Designing a minibinder against a Bacteroidota (2Fe-2S)-binding protein

A tyrosine on a strand, with its broad ring and polar tip, is the most distinctive residue of this site on a (2Fe-2S)-binding protein from Bacteroidota. Near it runs a loop carrying a proline, a leucine and two histidines.

Target sequence: MSPIPREFEWHLISADPESIISKGTEIVEVNIAERKICITKWQEKWMAFQALCPHAGAPLKEGYIDSKGNVVCPLHHYKFCLSNGRNCTGQGYDMRVYPLEVRPEGLFLGIRKEGSK

The starting design, a helical minibinder of 83 residues: SRELLREFKEIYKRLEKIEKSGDFKEVRKEKEKIYGYEAAEILEPNIEDFLEMSEEEQRRKFPSLIRALKYSVRTHIEALENQ

Predicted structure:
Amino acid sequence: MSPIPREFEWHLISADPESIISKGTEIVEVNIAERKICITKWQEKWMAFQALCPHAGAPLKEGYIDSKGNVVCPLHHYKFCLSNGRNCTGQGYDMRVYPLEVRPEGLFLGIRKEGSK
Amino acid sequence: SRELLREFKEIYKRLEKIEKSGDFKEVRKEKEKIYGYEAAEILEPNIEDFLEMSEEEQRRKFPSLIRALKYSVRTHIEALENQ
Repeated sequence: MSPIPREFEWHLISADPESIISKGTEIVEVNIAERKICITKWQEKWMAFQALCPHAGAPLKEGYIDSKGNVVCPLHHYKFCLSNGRNCTGQGYDMRVYPLEVRPEGLFLGIRKEGSK
Repeated sequence: SRELLREFKEIYKRLEKIEKSGDFKEVRKEKEKIYGYEAAEILEPNIEDFLEMSEEEQRRKFPSLIRALKYSVRTHIEALENQ
């Protein structure tokens, strides 16, 4: 049986992902494949999401990770679920999230291939 | 408003002192000081979530909370000054 084609291109974020979280910073912004991507670790799970708040474009790296697993936008306090991007405040656009894989080589980010719908 | 701008500037100065102190227990005192402020609306949800954490978690989360609060307050100050 042939392998199922992959729908994602996988990009290395860091060979030592524990080192990318610095003192006093929970959300790290990285550039992967010409995109700004935010990375955080919540309850021992790596999470990746879009850099700008979908409501008004505030930088989510300046936001806050609450105890319920949401990133809270620093401008209007909209909350977005880290695991699925849903807007938990009940209104507005959802936040894009990205799949992550922990491999022996490090932490990888999945970006859907062009034309893969 | 002029009153709202005054509140945010006052809060920002205190947040800078709290950050320099490194003392997460000052966050509860700040919540008490902003009680009744119109500006408190933008800070209280994050502060209340933080204060529900254990002291060990509060110590660990304190730098990120203060950074987020300072950013929020500074952004609102800038918006009010540019009206």

Every structure and every effect on binding described here is computed, not measured. Substitutions are always in the binder, and each design is built on and compared with the best design so far.

With Tyr71 to Ile and Thr75 to Ser, is predicted binding stronger or weaker?

Prediction: Weaker. Both substitutions shrink side chains on the binder's fourth helix. Neither this design nor the starting one can be placed reliably on the target, so contacts cannot explain the difference.

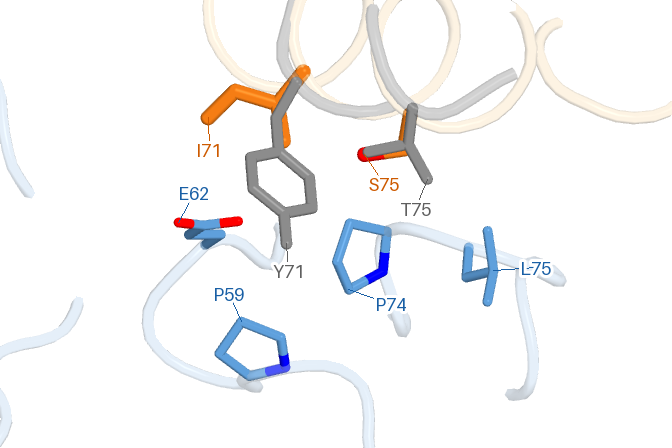
Tyr71 to Ile and Thr75 to Ser, with old side chains gray, new ones orange, and target Pro59, Glu62, Pro74 and Leu75 blue. Throughout, dashed lines are the polar contacts of just the one model drawn; a bond that most other predictions lack is treated as absent in the text.

Would you expect Tyr71 to Glu and Ser72 to Tyr to help the binder engage the target?

Prediction: No, they should hinder it. The fourth helix gains an acid and its aromatic ring moves one place along, but the binding geometry remains uncertain.

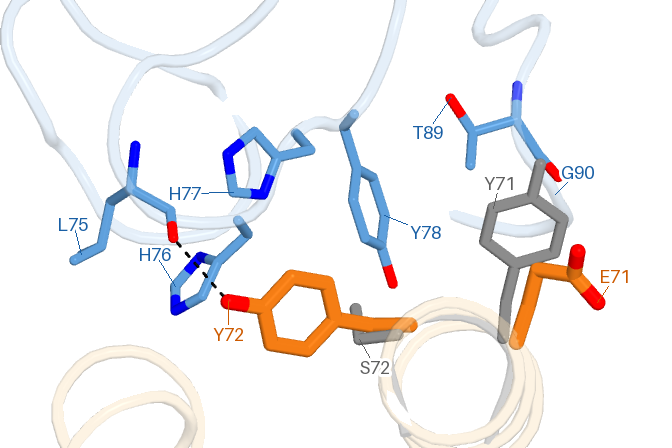
Tyr71 to Glu and Ser72 to Tyr near target Leu75 through Tyr78, with the old binder overlaid on the new pose.

Do Asp49 to Glu and Arg67 to Lys improve or worsen modelled binding?

Prediction: They worsen it. These substitutions, on the third and fourth helices respectively, both preserve charge. Without a dependable pose, the cause is unclear.

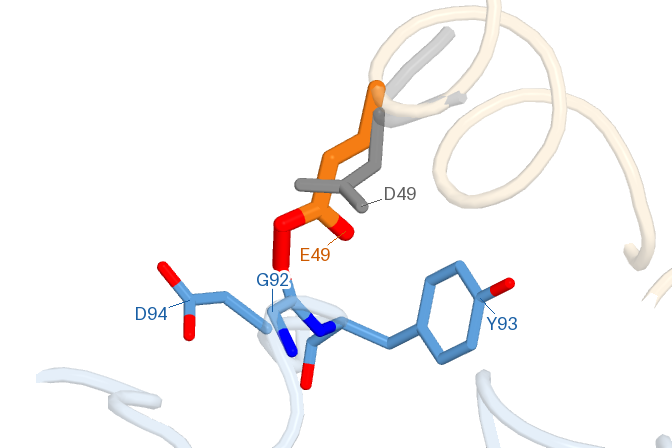
Asp49 to Glu near target Gly92, Tyr93 and Asp94, with the old binder overlaid on the new pose.

Which word fits predicted binding after Ser64 to Asp and Ser72 to Met: stronger or weaker?

Prediction: Weaker. Two small hydroxyl side chains on the fourth helix become an acid and a flexible hydrophobic chain. There are still no trustworthy contacts to interpret, and the starting design stays.

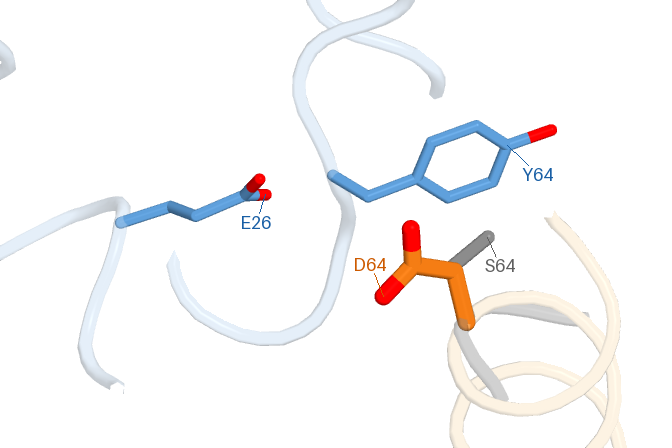
Ser64 to Asp near target Glu26 and Tyr64, with the old binder overlaid on the new pose.

Should Leu65 to Trp and Ser72 to Asn help engagement?

Prediction: Yes, they should. The binder now takes a defined position, with its fourth helix against the target. Trp65 rests on target Tyr64, while Asn72 lies against target Pro74 and hydrogen bonds to the backbone of that proline and Leu75. A ring suits a tyrosine face and an amide suits exposed loop backbone, so either could be responsible. Both are carried forward.

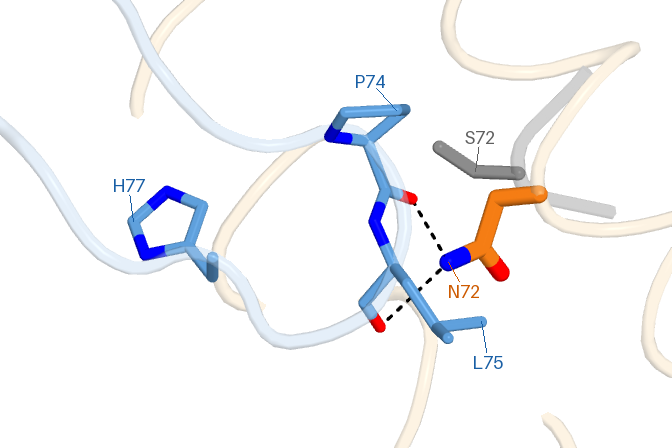
Ser72 to Asn beside target Pro74, Leu75 and His77.

Can you tell whether Pro63 to Leu and Ser64 to Asn improve or worsen predicted binding?

Prediction: They worsen it greatly. On the fourth helix, Pro63 had fitted against target Gly24, and Ser64 had hydrogen bonded to target Glu26. The pose now becomes uncertain, perhaps because this close approach leaves little room for longer side chains.

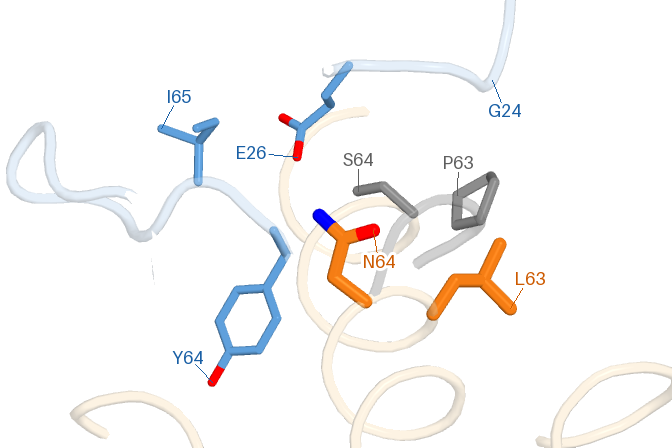
Pro63 to Leu and Ser64 to Asn, superimposed on the earlier pose near target Gly24 and Glu26.

Is modelled binding stronger or weaker with Pro45 to Thr and Glu57 to Arg?

Prediction: Much weaker. Pro45, on the third helix, had leaned on target His77 and made a backbone hydrogen bond to it, while Glu57, on the fourth, only grazed target Ser67. No reliable placement survives. Losing proline's rigidity may matter, but so may the charge reversal.

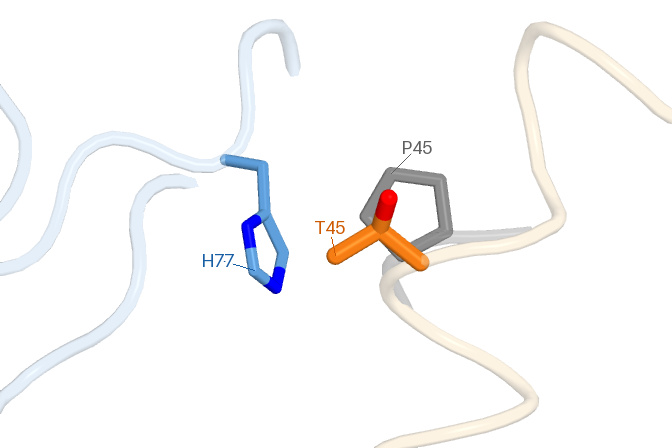
Pro45 to Thr, superimposed on the earlier pose beside target His77.

Would you expect Asn72 to Phe, on its own, to help?

Prediction: No, it should hinder engagement severely. A phenyl ring cannot replace the amide's hydrogen bonds to the backbone of target Pro74 and Leu75, and the binder loses its defined position. This spot seems to favor a compact polar group.

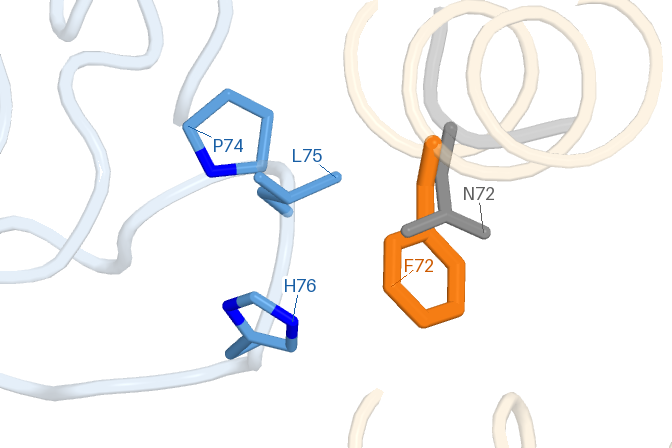
Asn72 to Phe beside target Pro74, Leu75 and His76.

Does pairing Asp49 to Asn with Ala68 to Val improve or worsen computed binding?

Prediction: It worsens it sharply. Asp49 had hydrogen bonded to target Tyr64 and His77 and formed a salt bridge with target Lys79. Ala68, on the fourth helix, had nestled against target Gly63 and Tyr64. Either the missing charge or the added bulk could explain why the pose is no longer clear.

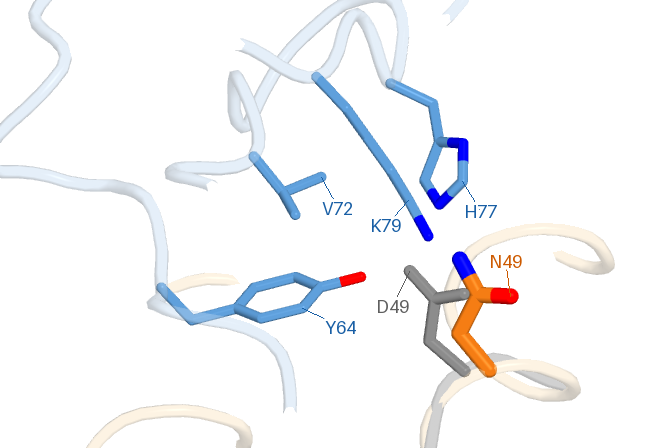
Asp49 to Asn, superimposed on the earlier pose near target Tyr64, His77 and Lys79.

Pick the word for predicted binding with Asn46 to Ser and Trp65 to Phe: stronger or weaker?

Prediction: Weaker, by a wide margin. Asn46, on the third helix, had only brushed target Tyr64 and His77, while Trp65 lay against that same tyrosine. Both side chains shrink and the placement becomes unreliable, but their effects cannot be separated.

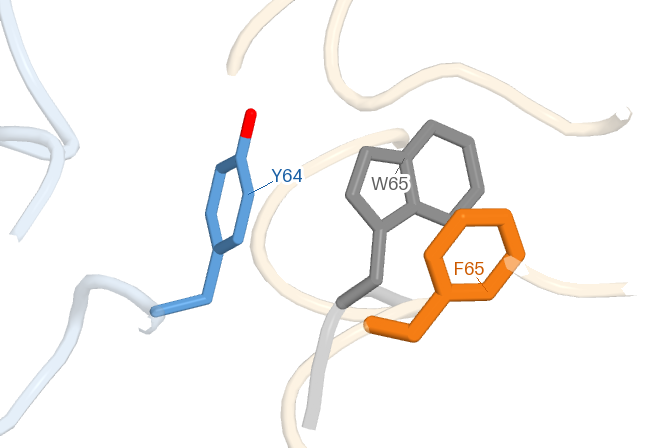
Trp65 to Phe beside target Tyr64.

Is Asn46 to Tyr likely to help the binder engage?

Prediction: Yes, it should help a great deal. Where asparagine hardly reached, the ring packs among target Tyr64, Pro74 and His77, and the residue hydrogen bonds to the target backbone from Cys73 through His77. Binder Lys61 also comes to rest against target Glu26. Filling the space between the target's strand and loop probably drives the gain, and Tyr46 is kept.

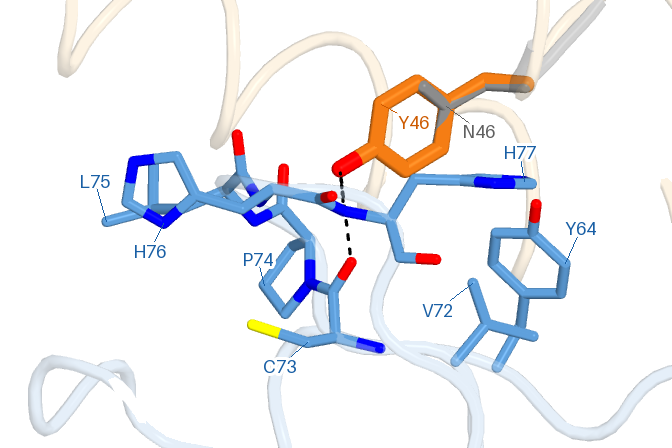
Asn46 to Tyr beside target Tyr64 and Val72 through His77.

Do Arg59 to Lys and Trp65 to Val improve or worsen predicted binding?

Prediction: They improve it. Valine still meets target Tyr64, so that contact does not require a large ring. Position 59, on the fourth helix, has no lasting target contact with either side chain. Binder Ala68 loses touch with target Gly63. The contacts do not readily explain the gain, but both substitutions join the best design so far.

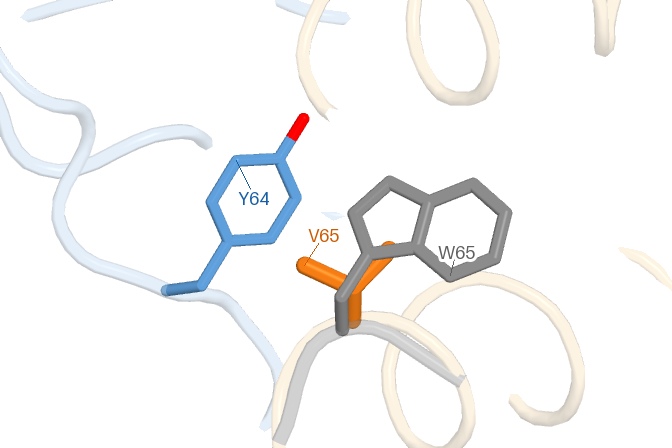
Trp65 to Val beside target Tyr64.

Does Leu69 to Met make modelled binding stronger or weaker?

Prediction: Neither; it is about equal. Neither residue at this fourth-helix position consistently reaches the target, which may be why the exchange matters little. Binder Ala68 regains target Gly63 without evident benefit, and Leu69 stays.

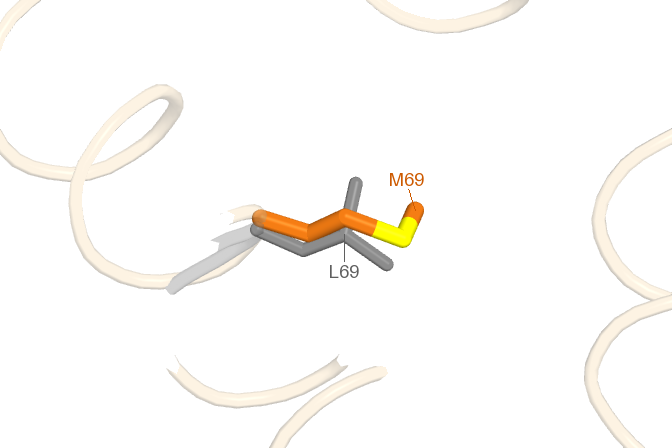
Leu69 to Met, with no target residue near enough to draw.

Would you expect Glu57 to Tyr and Arg67 to Thr to aid engagement?

Prediction: No, they should hinder it. Tyr57 makes fuller contact with target Ser67, but Thr67 gives up arginine's hydrogen bond to the backbone of target Gly24 and merely skims target Glu62. Binder Asp49 also stops packing against target Tyr64. The losses apparently outweigh the gain.

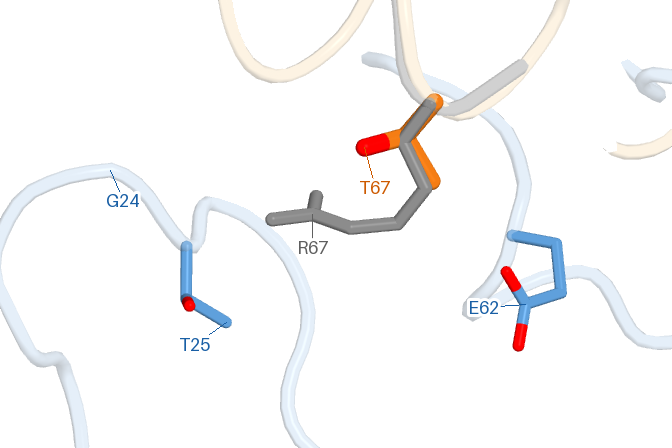
Arg67 to Thr near target Gly24, Thr25 and Glu62.

Is computed binding improved or worsened by Val65 to Phe and His76 to Tyr?

Prediction: Greatly worsened. Val65 had sat against target Tyr64, and binder His76, farther along the fourth helix, had lightly touched target Leu75. The new design has no settled pose. Both designs with Phe65 fare badly, though neither isolates it, and size alone is a poor explanation because tryptophan was accommodated.

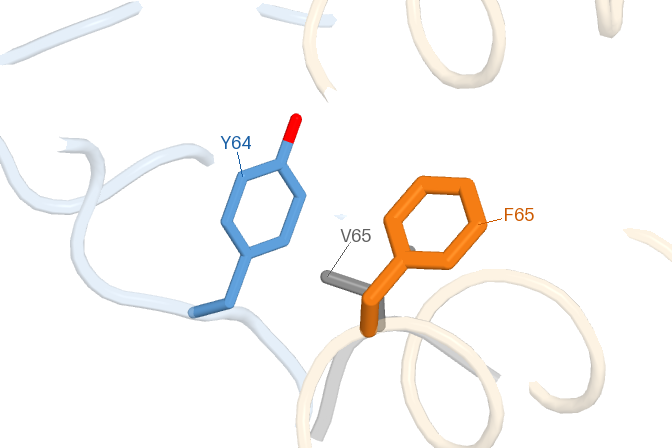
Val65 to Phe beside target Tyr64.

Stronger or weaker: what is expected of binding after Tyr46 to Phe and Thr75 to Ala?

Prediction: Stronger. Phe46 keeps the ring's contacts with target Tyr64, Val72, Pro74 and His77 while shedding the hydrogen bonds to the backbone, suggesting that the ring matters more than the hydroxyl. Ala75 only grazes target Leu75, where threonine had pressed against it. Neither substitution can take sole credit, and both are carried forward.

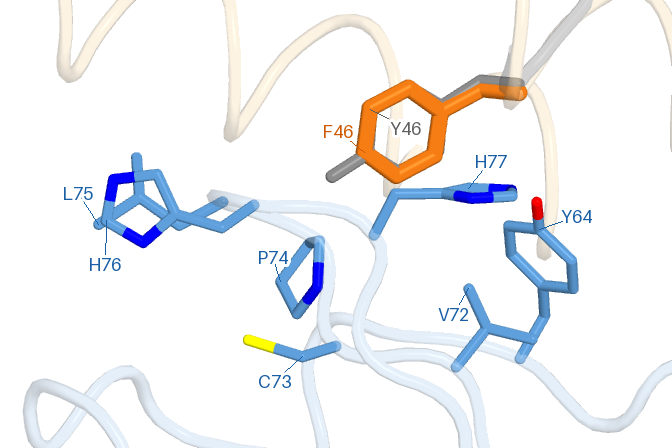
Tyr46 to Phe beside target Tyr64 and Val72 through His77.

Should Pro45 to Trp and Ala68 to Tyr help the binder engage?

Prediction: No, they should hinder it badly. Large rings replace compact residues that had fitted against target His77 and Tyr64 respectively, and the placement becomes doubtful. Crowding at position 68 would also fit the earlier valine result, although both designs carry a second substitution.

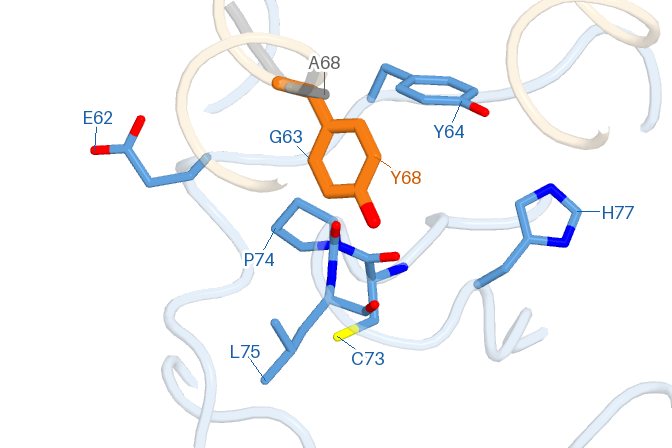
Ala68 to Tyr, superimposed on the earlier pose near target Gly63, Tyr64 and Pro74.

Can you tell whether Pro45 to Tyr and Asn72 to Val improve or worsen modelled binding?

Prediction: They worsen it. Tyr45 preserves the packing and backbone hydrogen bond with target His77. Val72 touches target Leu75 but cannot make asparagine's hydrogen bonds to the loop, and binder Phe46 loses contact with target Val72. The missing amide is a plausible cause, as with phenylalanine at binder position 72.

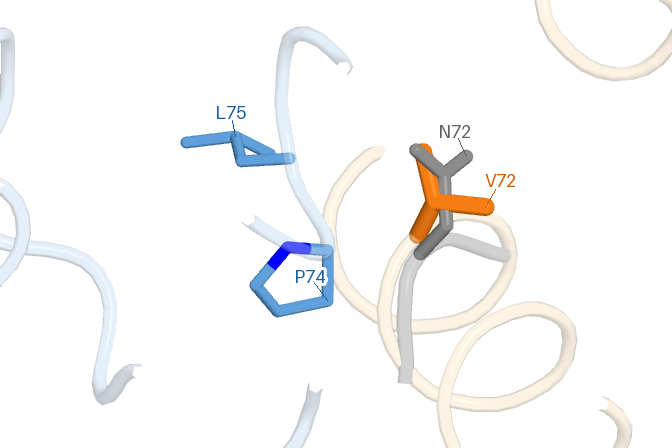
Asn72 to Val beside target Pro74 and Leu75.

With Pro45 to Tyr and Lys61 to Arg, is predicted binding stronger or weaker?

Prediction: Weaker. Tyr45 again holds on to target His77. On the fourth helix, Arg61 retains the salt bridge to target Glu26 but trades lysine's hydrogen bond to the backbone of target Ile65 for packing against that residue. Binder Glu57 settles against target Ser67, while binder Asp49 ends up near the like-charged target Asp66. The lost bond, the repulsion or the missing proline could each contribute.

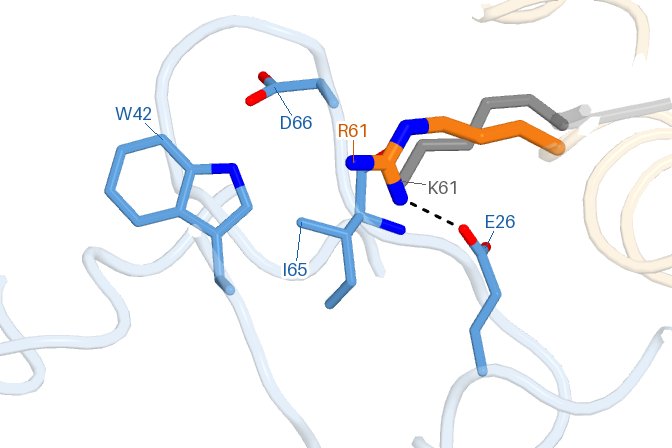
Lys61 to Arg near target Glu26, Trp42, Ile65 and Asp66.

The best design overall carries Asn46 to Phe, Arg59 to Lys, Leu65 to Val, Ser72 to Asn and Thr75 to Ala. It is predicted to bind far better than the starting design, through a confidently modelled interface.

Final sequence: SRELLREFKEIYKRLEKIEKSGDFKEVRKEKEKIYGYEAAEILEPFIEDFLEMSEEEQKRKFPSVIRALKYNVRAHIEALENQ

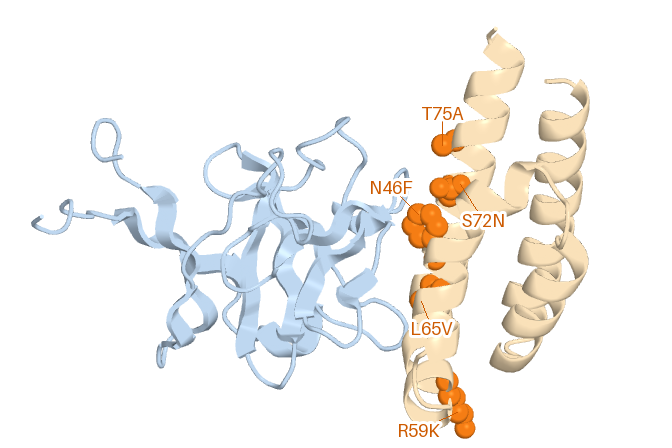
The final complex, with the target pale blue, the binder pale orange and side chains that differ from the start as orange spheres.

What does this target want from a binder? The predictions favor an aromatic ring at binder position 46, set among target Tyr64, Val72, Pro74 and His77, with no hydroxyl required. They also favor asparagine at position 72, hydrogen bonding to the backbone of target Pro74 and Leu75. Single substitutions support the importance of both positions.

The other preferences come from paired substitutions and are less certain. On the third helix, they are Pro45 against target His77 and a short acid, Asp49, linking target Tyr64, His77 and Lys79. On the fourth, they are a positive Lys61 and a small polar Ser64 for target Glu26, Pro63 against target Gly24, compact hydrophobic Val65 and Ala68 against target Tyr64, and the ring of Tyr71 across target Pro59, Glu62 and Pro74. The predictions argue against enlarging binder positions 63, 64 or 68, replacing Pro45, neutralizing Asp49, placing phenylalanine at 65, or exchanging the amide at 72 for a hydrophobic side chain.